Designing a minibinder against a barnase inhibitor

Let us start with a tryptophan. It sits on a helix of our target, a barnase inhibitor from Cytophagales, and every helix of our 65-residue starting binder reaches toward its broad ring.

Here is the target: MANFRVVQSDSDLKRYADFRIARIDGQKAQTFKAFYELIARELKFPDYFEFNLESLDELLNDLDWLENDKIALYITHSDAFLSQEKSETKKAELLTILDVAAEDWKWVDEEEEGITPRELVILFQPGDAFMALLDKEEFAYDPIV

And here is the starting binder: MKFEDLSEEDKEILRFIAYYYKLRRKGKLDFDFDLYFQYMKYMKYLYKLLGGEGLSEFVKKLARR

This is the structural model for those sequences.
């Protein structure tokens, strides 16, 4: 199942009742800076977060400060998400970091590395602009079943 | 599917993925978005070939010492 998953109704969220849901309201995350501030609050990022792609990648692959094993980034109002940003390339770079982090967590071997296995998924409300970006940059996504 | 059933090219791609993952996990790689893209493309390719559980099992075994 793809790491990006489209939420078609509120009942789809029942499958994620045991997840920590980091709510990324696209109306409040219209710029990269606003997104970084919002995800840092929702996931309790440590003070050394530098509000850039490299620091985001580092922290999404760490998560040691969180007790939650299952984490969902839920993007609402997806057409507003990063809508004030002009660079499609930079948007794609951010989405790649989310996708890669979600995939890498599936590969953690707790017995060998001593790292708590986690599950990371990206949920989103449907939106023409957001889904066009996913399609153009070839990010797979699936309906929640 | 067993590792021995893979082509030599597919084995090399798996070794790269496991090695790159290992370095990423240990924080030993400078950030390089071109490498992230290549890593993602190889993951997609192997995902089609092996399935999600198959890929995960091989990467875990190869990343283990």
């Amino acid at each position: 199942m793809a790491n990006f998953r489209v939420v078609q109704s509120d009942s789809d969220l029942k499958r994620y009742a045991d997840f920590r849901i980091a709510r990324i309201d696209g109306q409040k995350a219209q710029t990269f800076k606003a997104f970084y501030e919002l995800i840092a609050r929702e996931l309790k990022f440590p003070d050394y977060f530098e509000f850039n792609l490299e620091s985001l990648d580092e922290l999404l692959n760490d998560l040691d400060w969180l007790e939650n094993d299952k984490i969902a980034l839920y993007i609402t109002h997806s057409d507003a998400f990063l809508s004030q940003e002009k660079s499609e390339t930079k948007k794609a770079e951010l989405l790649t970091i989310l996708d890669v982090a979600a995939e890498d967590w599936k590969w953690v071997d707790e017995e060998e590395e001593g790292i708590t296995p986690r599950e990371l998924v990206i949920l989103f409300q449907p939106g023409d602009a957001f889904m066009a970006l996913l399609d153009k940059e070839e990010f797979a996504y699936d309906p929640i079943v | 599917m067993k590792f021995e059933d893979l082509s030599e090219e597919d084995k090399e791609i798996l070794r790269f993925i496991a090695y790159y993952y290992k370095l990423r996990r240990k924080g030993k790689l400078d950030f390089d978005f071109d490498l992230y893209f290549q890593y993602m493309k190889y993951m997609k390719y192997l995902y089609k070939l092996l399935g999600g559980e198959g890929l995960s099992e091989f990467v875990k075994k190869l990343a283990r010492r």

That tryptophan is the target's W107. Nearby lie acidic residues, including D57, D99 and D104, and a less polar patch formed by T96, I97 and V100. Each candidate makes substitutions in the binder, starting from the best design so far. Every structure and outcome comes from a computed model, plausible but unverified by measurement.

Candidate 1. We begin with L55Y and V59N in the binder's third helix, where both original residues rest against the target's W107. Honestly, this mutant looks like a step backward in predicted binding. The model cannot place it reliably, so we have no new contacts to read. A bulkier ring and a polar amide may suit the tryptophan less than compact hydrocarbon does, though either could be responsible.

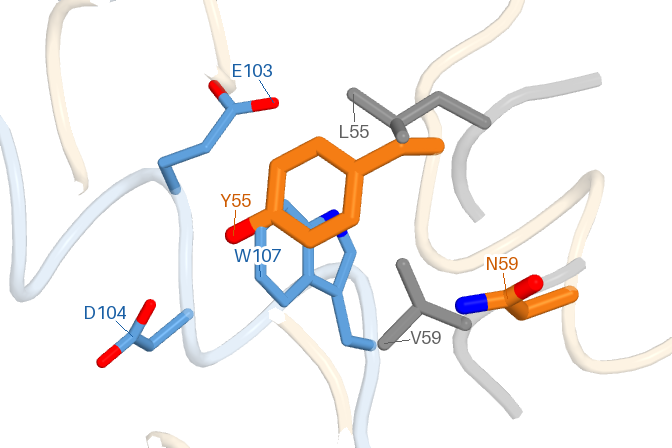
L55Y and V59N, laid onto the earlier design's pose near target E103, D104 and W107, with old side chains gray, new ones orange and target residues blue. Each close-up shows one of several predicted models, with close polar atoms joined by dashes; some don't hold up in repeat predictions, and the text doesn't count them.

Candidate 2. Next come R24L and S56D. R24, in the first helix, forms salt bridges with the target's D57 and D104 and a hydrogen bond with its N61; S56, in the third, hydrogen-bonds to the target's K106 backbone. The predicted affinity trails that of the best design so far by a wide margin. No dependable pose emerges. Removing a positive charge and adding a negative one plausibly both work against this acidic surface.

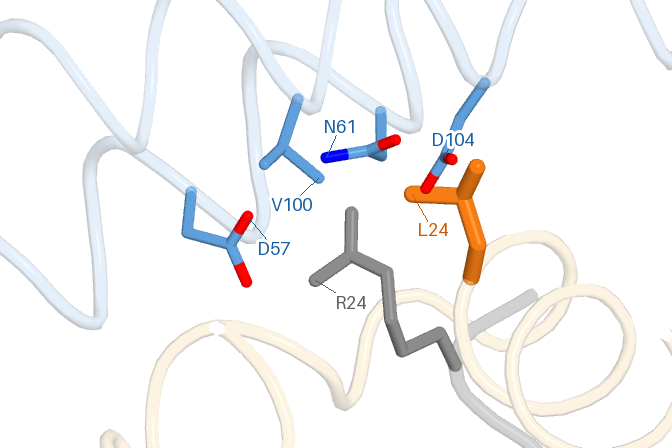
R24L, laid onto the earlier design's pose, with target D57, N61, V100 and D104.

Candidate 3. Now take R24K with R25Q. R24 holds the target's D57, D104 and N61, while its neighbor R25 hydrogen-bonds to the N61 backbone and touches I115. Summary for this pair: a large predicted setback. The binding geometry is again uncertain. Lysine keeps the charge but lacks arginine's broad, forked tip, which may be needed to bridge the aspartates. The charge lost at position 25 could matter too.

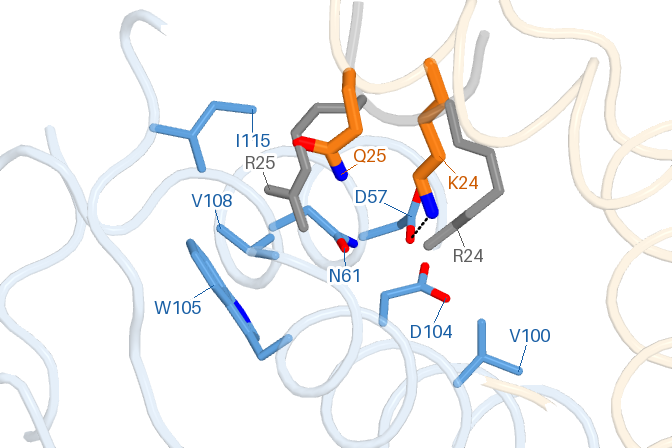
R24K and R25Q, with target D57, N61, D104 and I115.

Candidate 4. Here we have Y21S and Y36K. Y21, in the first helix, leans on the target's D104 and W107; Y36, in the second, hydrogen-bonds to D57 and lies against I97 and V100. According to the prediction, this variant binds worse than the best design so far. Its position on the target is unresolved. Serine gives up a ring and lysine brings charge toward a greasy patch, and either might explain the loss.

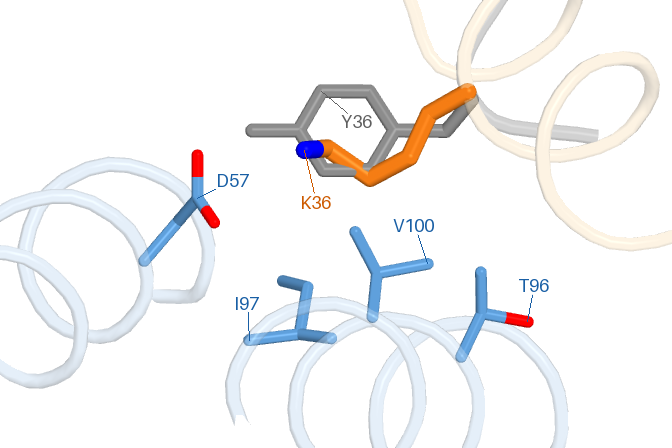
Y36K, with target D57, T96, I97 and V100.

Candidate 5. K60R changes a third-helix lysine that lies along the target's W107. Applied to the best design so far, it is predicted to be about neutral. The arginine touches the target's D109 and hydrogen-bonds to the K106 backbone, while the binder's S56 loses its own bond there. This looks like an even trade, and we keep the lysine.

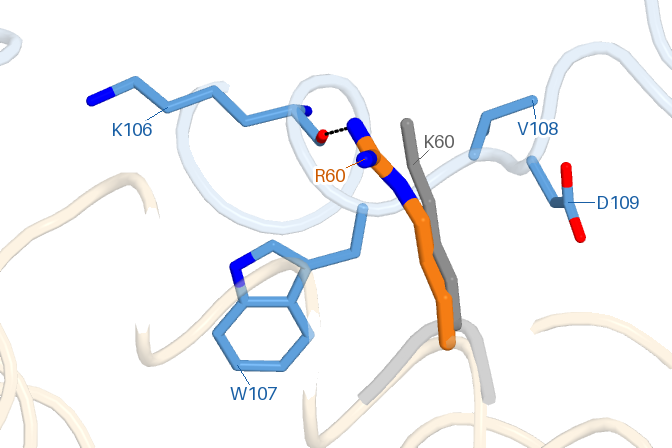
K60R, with target K106, W107, V108 and D109.

Candidate 6. Y21N alone replaces the first-helix ring that sits against the target's D104 and W107. Bottom line: much poorer predicted binding. The model offers no trustworthy complex, but this time a single substitution is responsible. Asparagine can form hydrogen bonds, yet it probably lacks the reach and flat surface that tyrosine presents to the tryptophan.

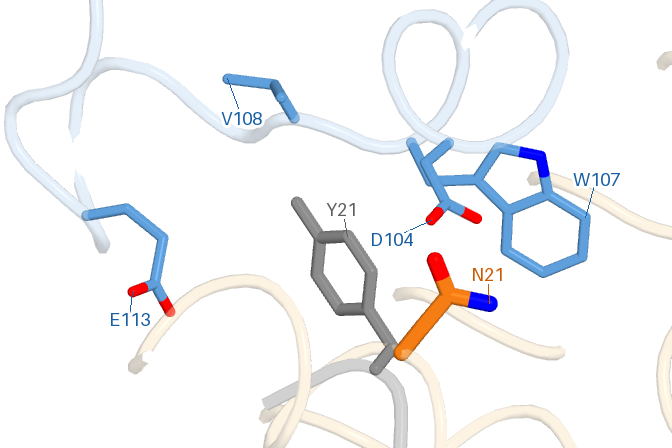
Y21N, with target D104, W107, V108 and E113.

Candidate 7. Y21T puts a small, branched side chain in place of that same ring beside the target's D104 and W107. Honestly, the mutant looks like a step backward in the model. Its docking is uncertain too. Threonine retains a hydroxyl but holds it close to the backbone, suggesting that a hydroxyl without the ring is not enough.

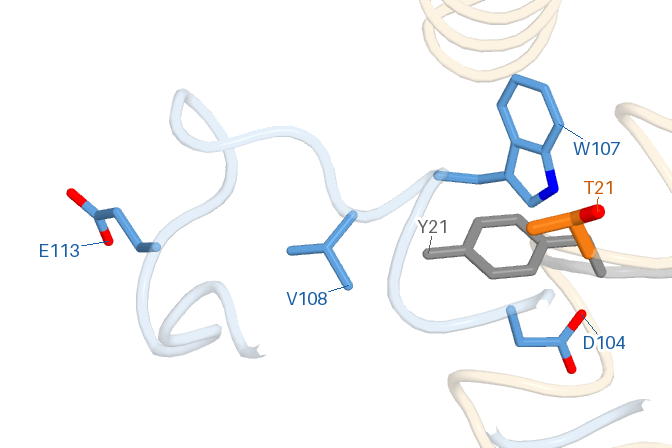
Y21T, with target D104, W107, V108 and E113.

Candidate 8. M43N alters a second-helix methionine touching the target's V100, E103 and W107. The predicted affinity roughly equals that of the best design so far. Asparagine keeps only the E103 contact, and the binder's S56 loses its hydrogen bond. Meanwhile, binder residues F31, F37 and M40 pick up the target's L53, T96 and E103, respectively, which may compensate. We stay with the starting design.

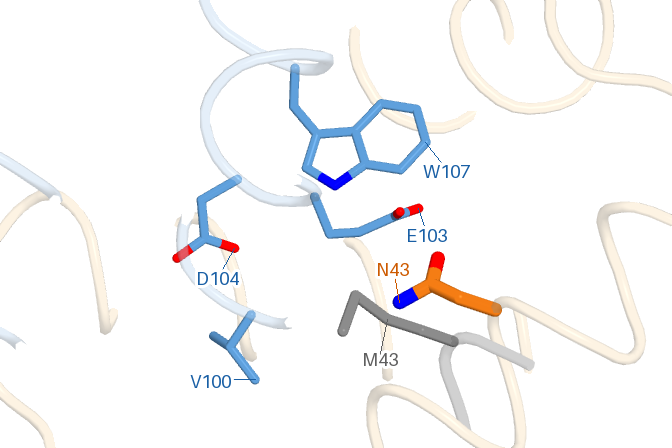
M43N, with target V100, E103, D104 and W107.

Candidate 9. Y36L and M40R both fall in the second helix. Y36 hydrogen-bonds to the target's D57 and covers I97 and V100, while M40 only grazes T96, D99 and V100. Summary for this pair: a large predicted improvement. L36 settles against the target's T96 and V100. R40 lies along T96, V100 and F139, forms a salt bridge with D99 and hydrogen-bonds to the E138 backbone, and the binder's K44 gains a salt bridge with E138. Arginine seems well suited here, with a hydrocarbon stem for the nonpolar patch and a charged tip for the acid beside it. We cannot divide the credit between the substitutions, and both are carried forward.

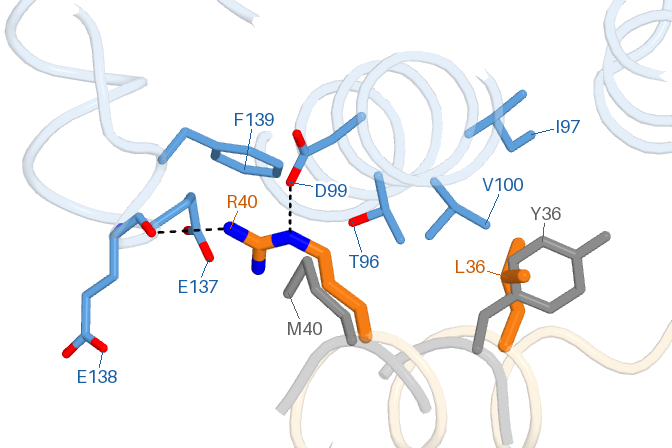
M40R and Y36L, with target T96, I97, D99, V100, E138 and F139.

Candidate 10. Next are R40S and S56Y. R40 spans the target's T96, D99, V100, E138 and F139, and S56 bonds to its K106 backbone. According to the prediction, the variant binds worse than the best design so far. Serine scarcely reaches the target, and the binder's K44 loses its bonds to E138, though it now touches F139. Y56 lies against the target's K106 and W107. The lost polar network is a likely cause, but the tyrosine may contribute.

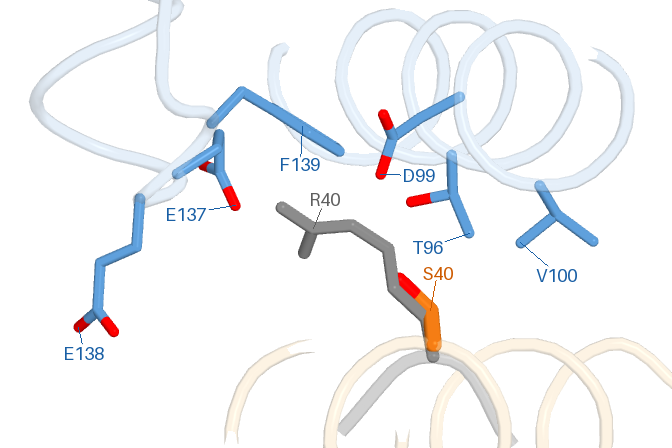
R40S, with target T96, D99, V100, E138 and F139.

Candidate 11. We return to Y21S, now alone. In the current design, Y21 rests on the target's D104 and W107 and also hydrogen-bonds to the backbone of W107 and V108. Applied to the best design so far, the substitution strongly disfavors predicted binding. Serine still touches W107 but loses the rest, and the binder's R25 trades its bond to the target's N61 for a salt bridge with E113. As with asparagine and threonine, a short side chain apparently cannot do the tyrosine's job.

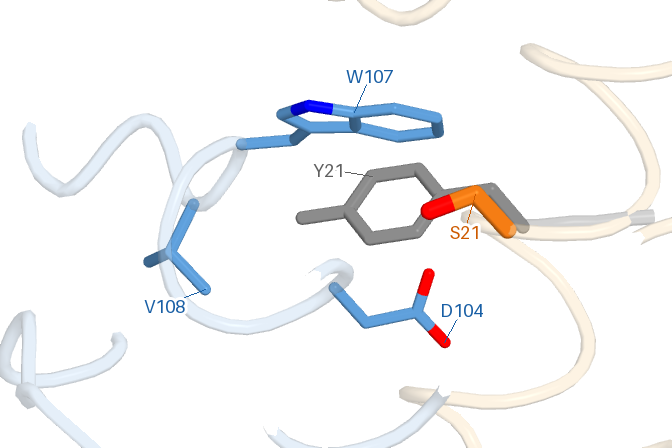
Y21S, with target D104, W107 and V108.

Candidate 12. Consider F31N with Y39Q. F31, in the loop after the first helix, touches the target's E54 and D57; Y39, in the second helix, lies against V100 and W107 and hydrogen-bonds to D104. Bottom line: far poorer predicted binding. N31 keeps only E54, and Q39 hardly meets the target. The binder's I17 leaves W107, and Y21 loses its backbone bonds, although it and the binder's Y20 now bond to D104. Losing these rings seems to unsettle the fit around the tryptophan, but we cannot single out either.

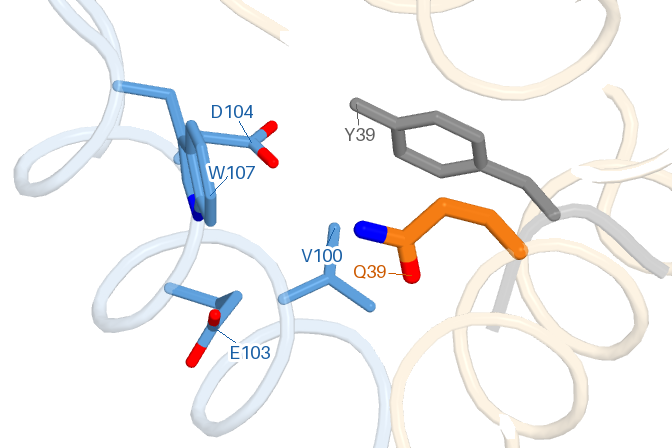
Y39Q, with target V100, E103, D104 and W107.

Candidate 13. F33M replaces a ring early in the second helix that touches the target's E93 and T96. Honestly, this mutant looks like an improvement in predicted binding. Methionine keeps those contacts and adds I97. The binder's F31 gains the target's L53 and F37 gains E93, while L36 eases away from T96 and V100. A flexible nonpolar chain probably follows this surface better than a rigid ring. We carry F33M forward.

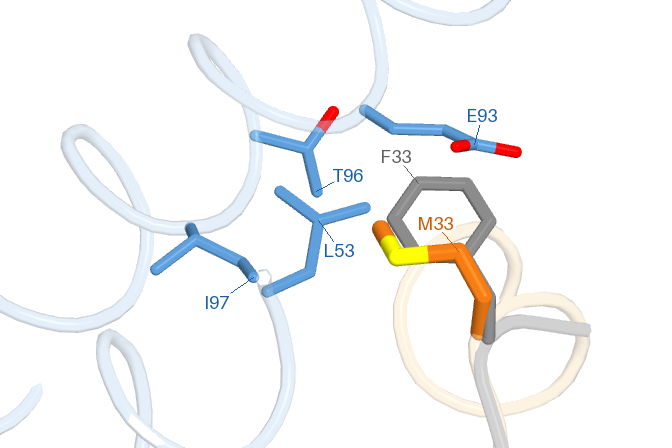
F33M, with target L53, E93, T96 and I97.

Candidate 14. K44R changes the second-helix lysine that forms a salt bridge with the target's E138 and hydrogen-bonds to its backbone. The computed affinity about matches that of the best design so far. Arginine preserves both interactions and lies closer against E138, while the binder's F37 picks up the target's A92. Either positive side chain seems to serve, so lysine stays.

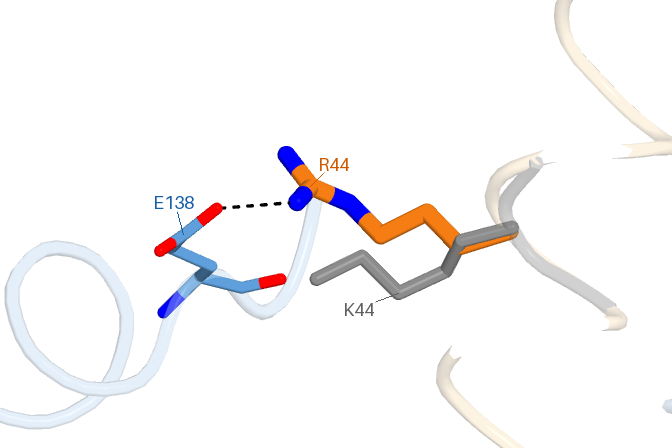
K44R, with target E138.

Candidate 15. Now K44R comes with S56E. The original residues hold the target's E138 and K106 backbone, respectively. Summary for this pair: a neutral change in the prediction. R44 behaves as before, and E56 rests against the target's K106 and W107 without the serine's hydrogen bond. Since K44R alone is neutral, that bond appears dispensable. Neither substitution is kept.

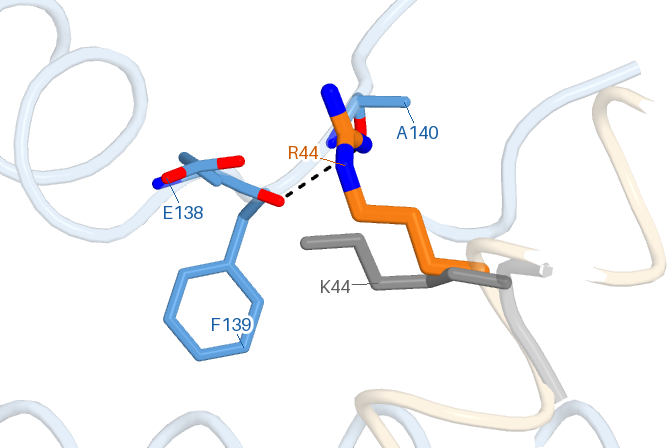
K44R, with target E138, F139 and A140.

Candidate 16. R40K swaps one positive residue for another, where arginine touches the target's T96, V100 and F139 and bonds to D99 and E138. According to the prediction, this variant binds worse than the best design so far. Lysine keeps T96 and F139 but loses V100, the salt bridge and the backbone hydrogen bond. Charge alone seems insufficient; arginine's reach and wider tip probably let it engage D99 and E138 together.

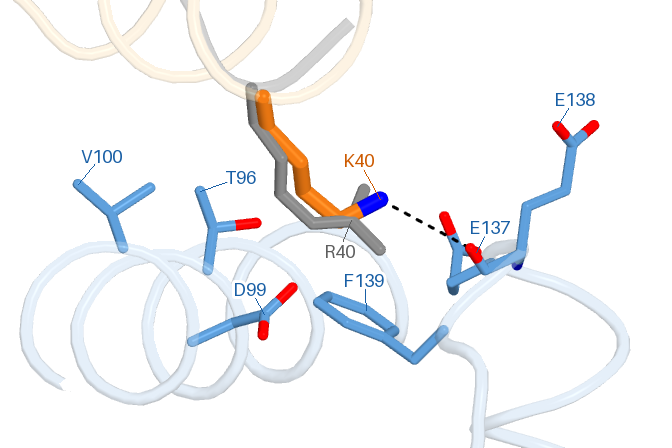
R40K, with target T96, D99, V100, E138 and F139.

Candidate 17. Here are I17Y and F37A. I17, in the first helix, touches the target's W107, and F37, in the second, covers E93 and T96. Applied to the best design so far, the pair is predicted to disfavor binding strongly. Y17 finds no lasting partner, and A37 just brushes T96. The binder's M43 and S56 also lose their contacts with the target's E103 and K106. Tyrosine may fit poorly and alanine may leave a gap, but their effects are not separated.

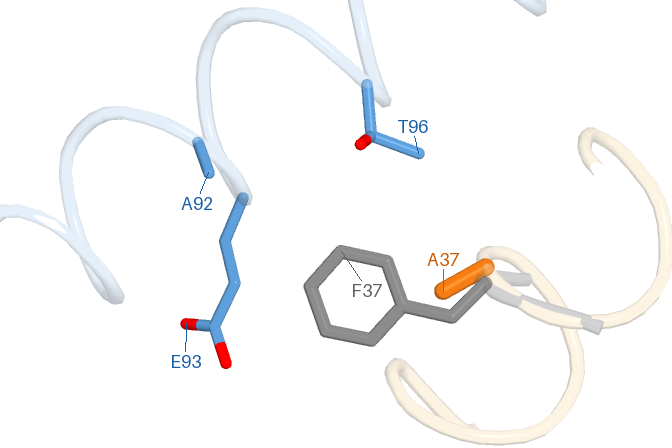
F37A, with target A92, E93 and T96.

Candidate 18. L36I rearranges the branching of a second-helix leucine that now only skims the target's D57, T96, I97 and V100. Bottom line: predicted binding is essentially unaffected. Isoleucine makes contact with I97, to no evident benefit. Either medium-sized nonpolar side chain seems to fit, and we keep leucine.

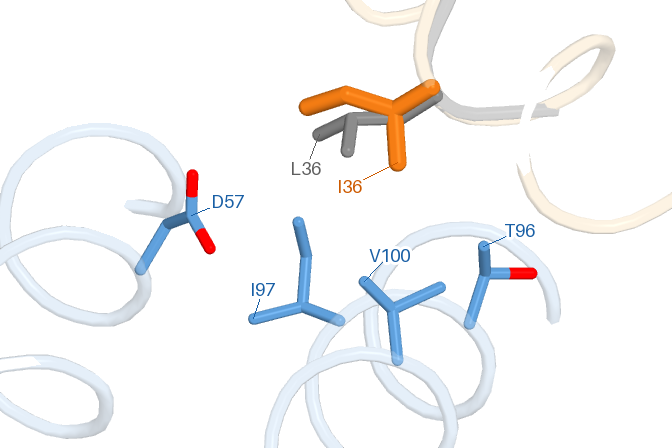
L36I, with target D57, T96, I97 and V100.

Candidate 19. M43G removes the second-helix side chain touching the target's E103 and W107. Honestly, the mutant looks like a wash in the model. Glycine makes no sustained contact, while the binder's L36 moves against the target's I97 and V100. Together with M43N, this suggests that methionine contributes little that its neighbors cannot replace. The substitution is not kept.

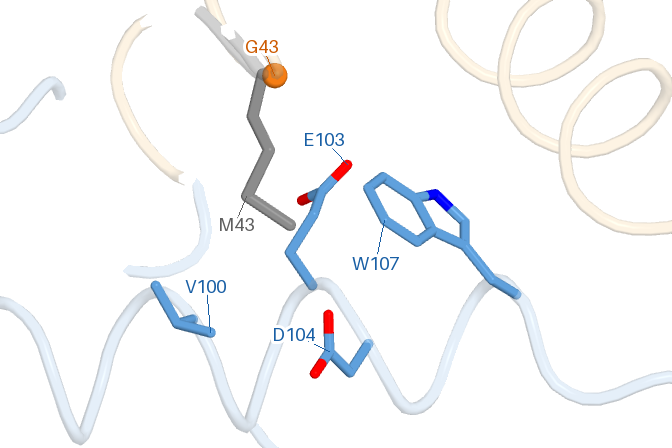
M43G, with target V100, E103, D104 and W107.

The best design overall is candidate 13, carrying F33M, Y36L and M40R. It has a confidently modelled interface and is predicted to bind far better than the start.

Here is its sequence: MKFEDLSEEDKEILRFIAYYYKLRRKGKLDFDMDLLFQYRKYMKYLYKLLGGEGLSEFVKKLARR

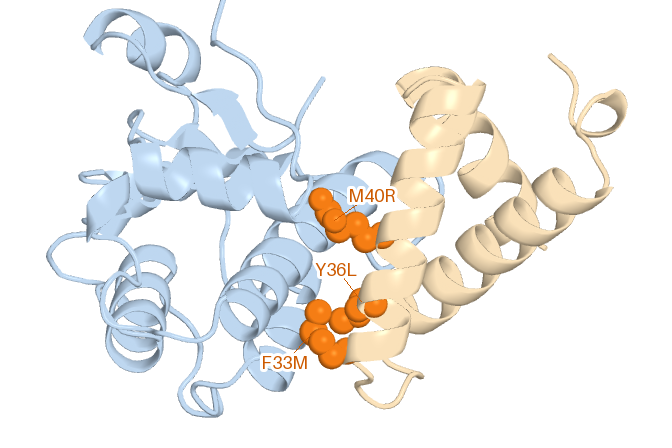
The whole final complex, with the target pale blue, the binder pale orange and the side chains that differ from the start shown as orange spheres.

So what does this target want from a binder? The predictions most clearly favor tyrosine at binder position 21, covering the target's W107 and bonding to the nearby backbone, and arginine at 40, crossing the T96 and V100 patch to reach D99 and E138. They also favor a flexible nonpolar methionine at 33, against the target's I97, with leucine or isoleucine at 36.

The evidence elsewhere comes from paired substitutions and is less direct. It favors keeping the binder's R24 and R25 near the target's D57, D104 and N61, its rings at 31, 37 and 39, and its compact nonpolar residues at 17, 55 and 59 around W107. Binder positions 44 and 60 accept lysine or arginine, position 43 tolerates much smaller residues, and 56 can take glutamate, at least alongside R44.

What the predictions discourage is putting short polar residues in place of the binder's interface rings, or assuming that lysine can stand in for an arginine that bridges several partners.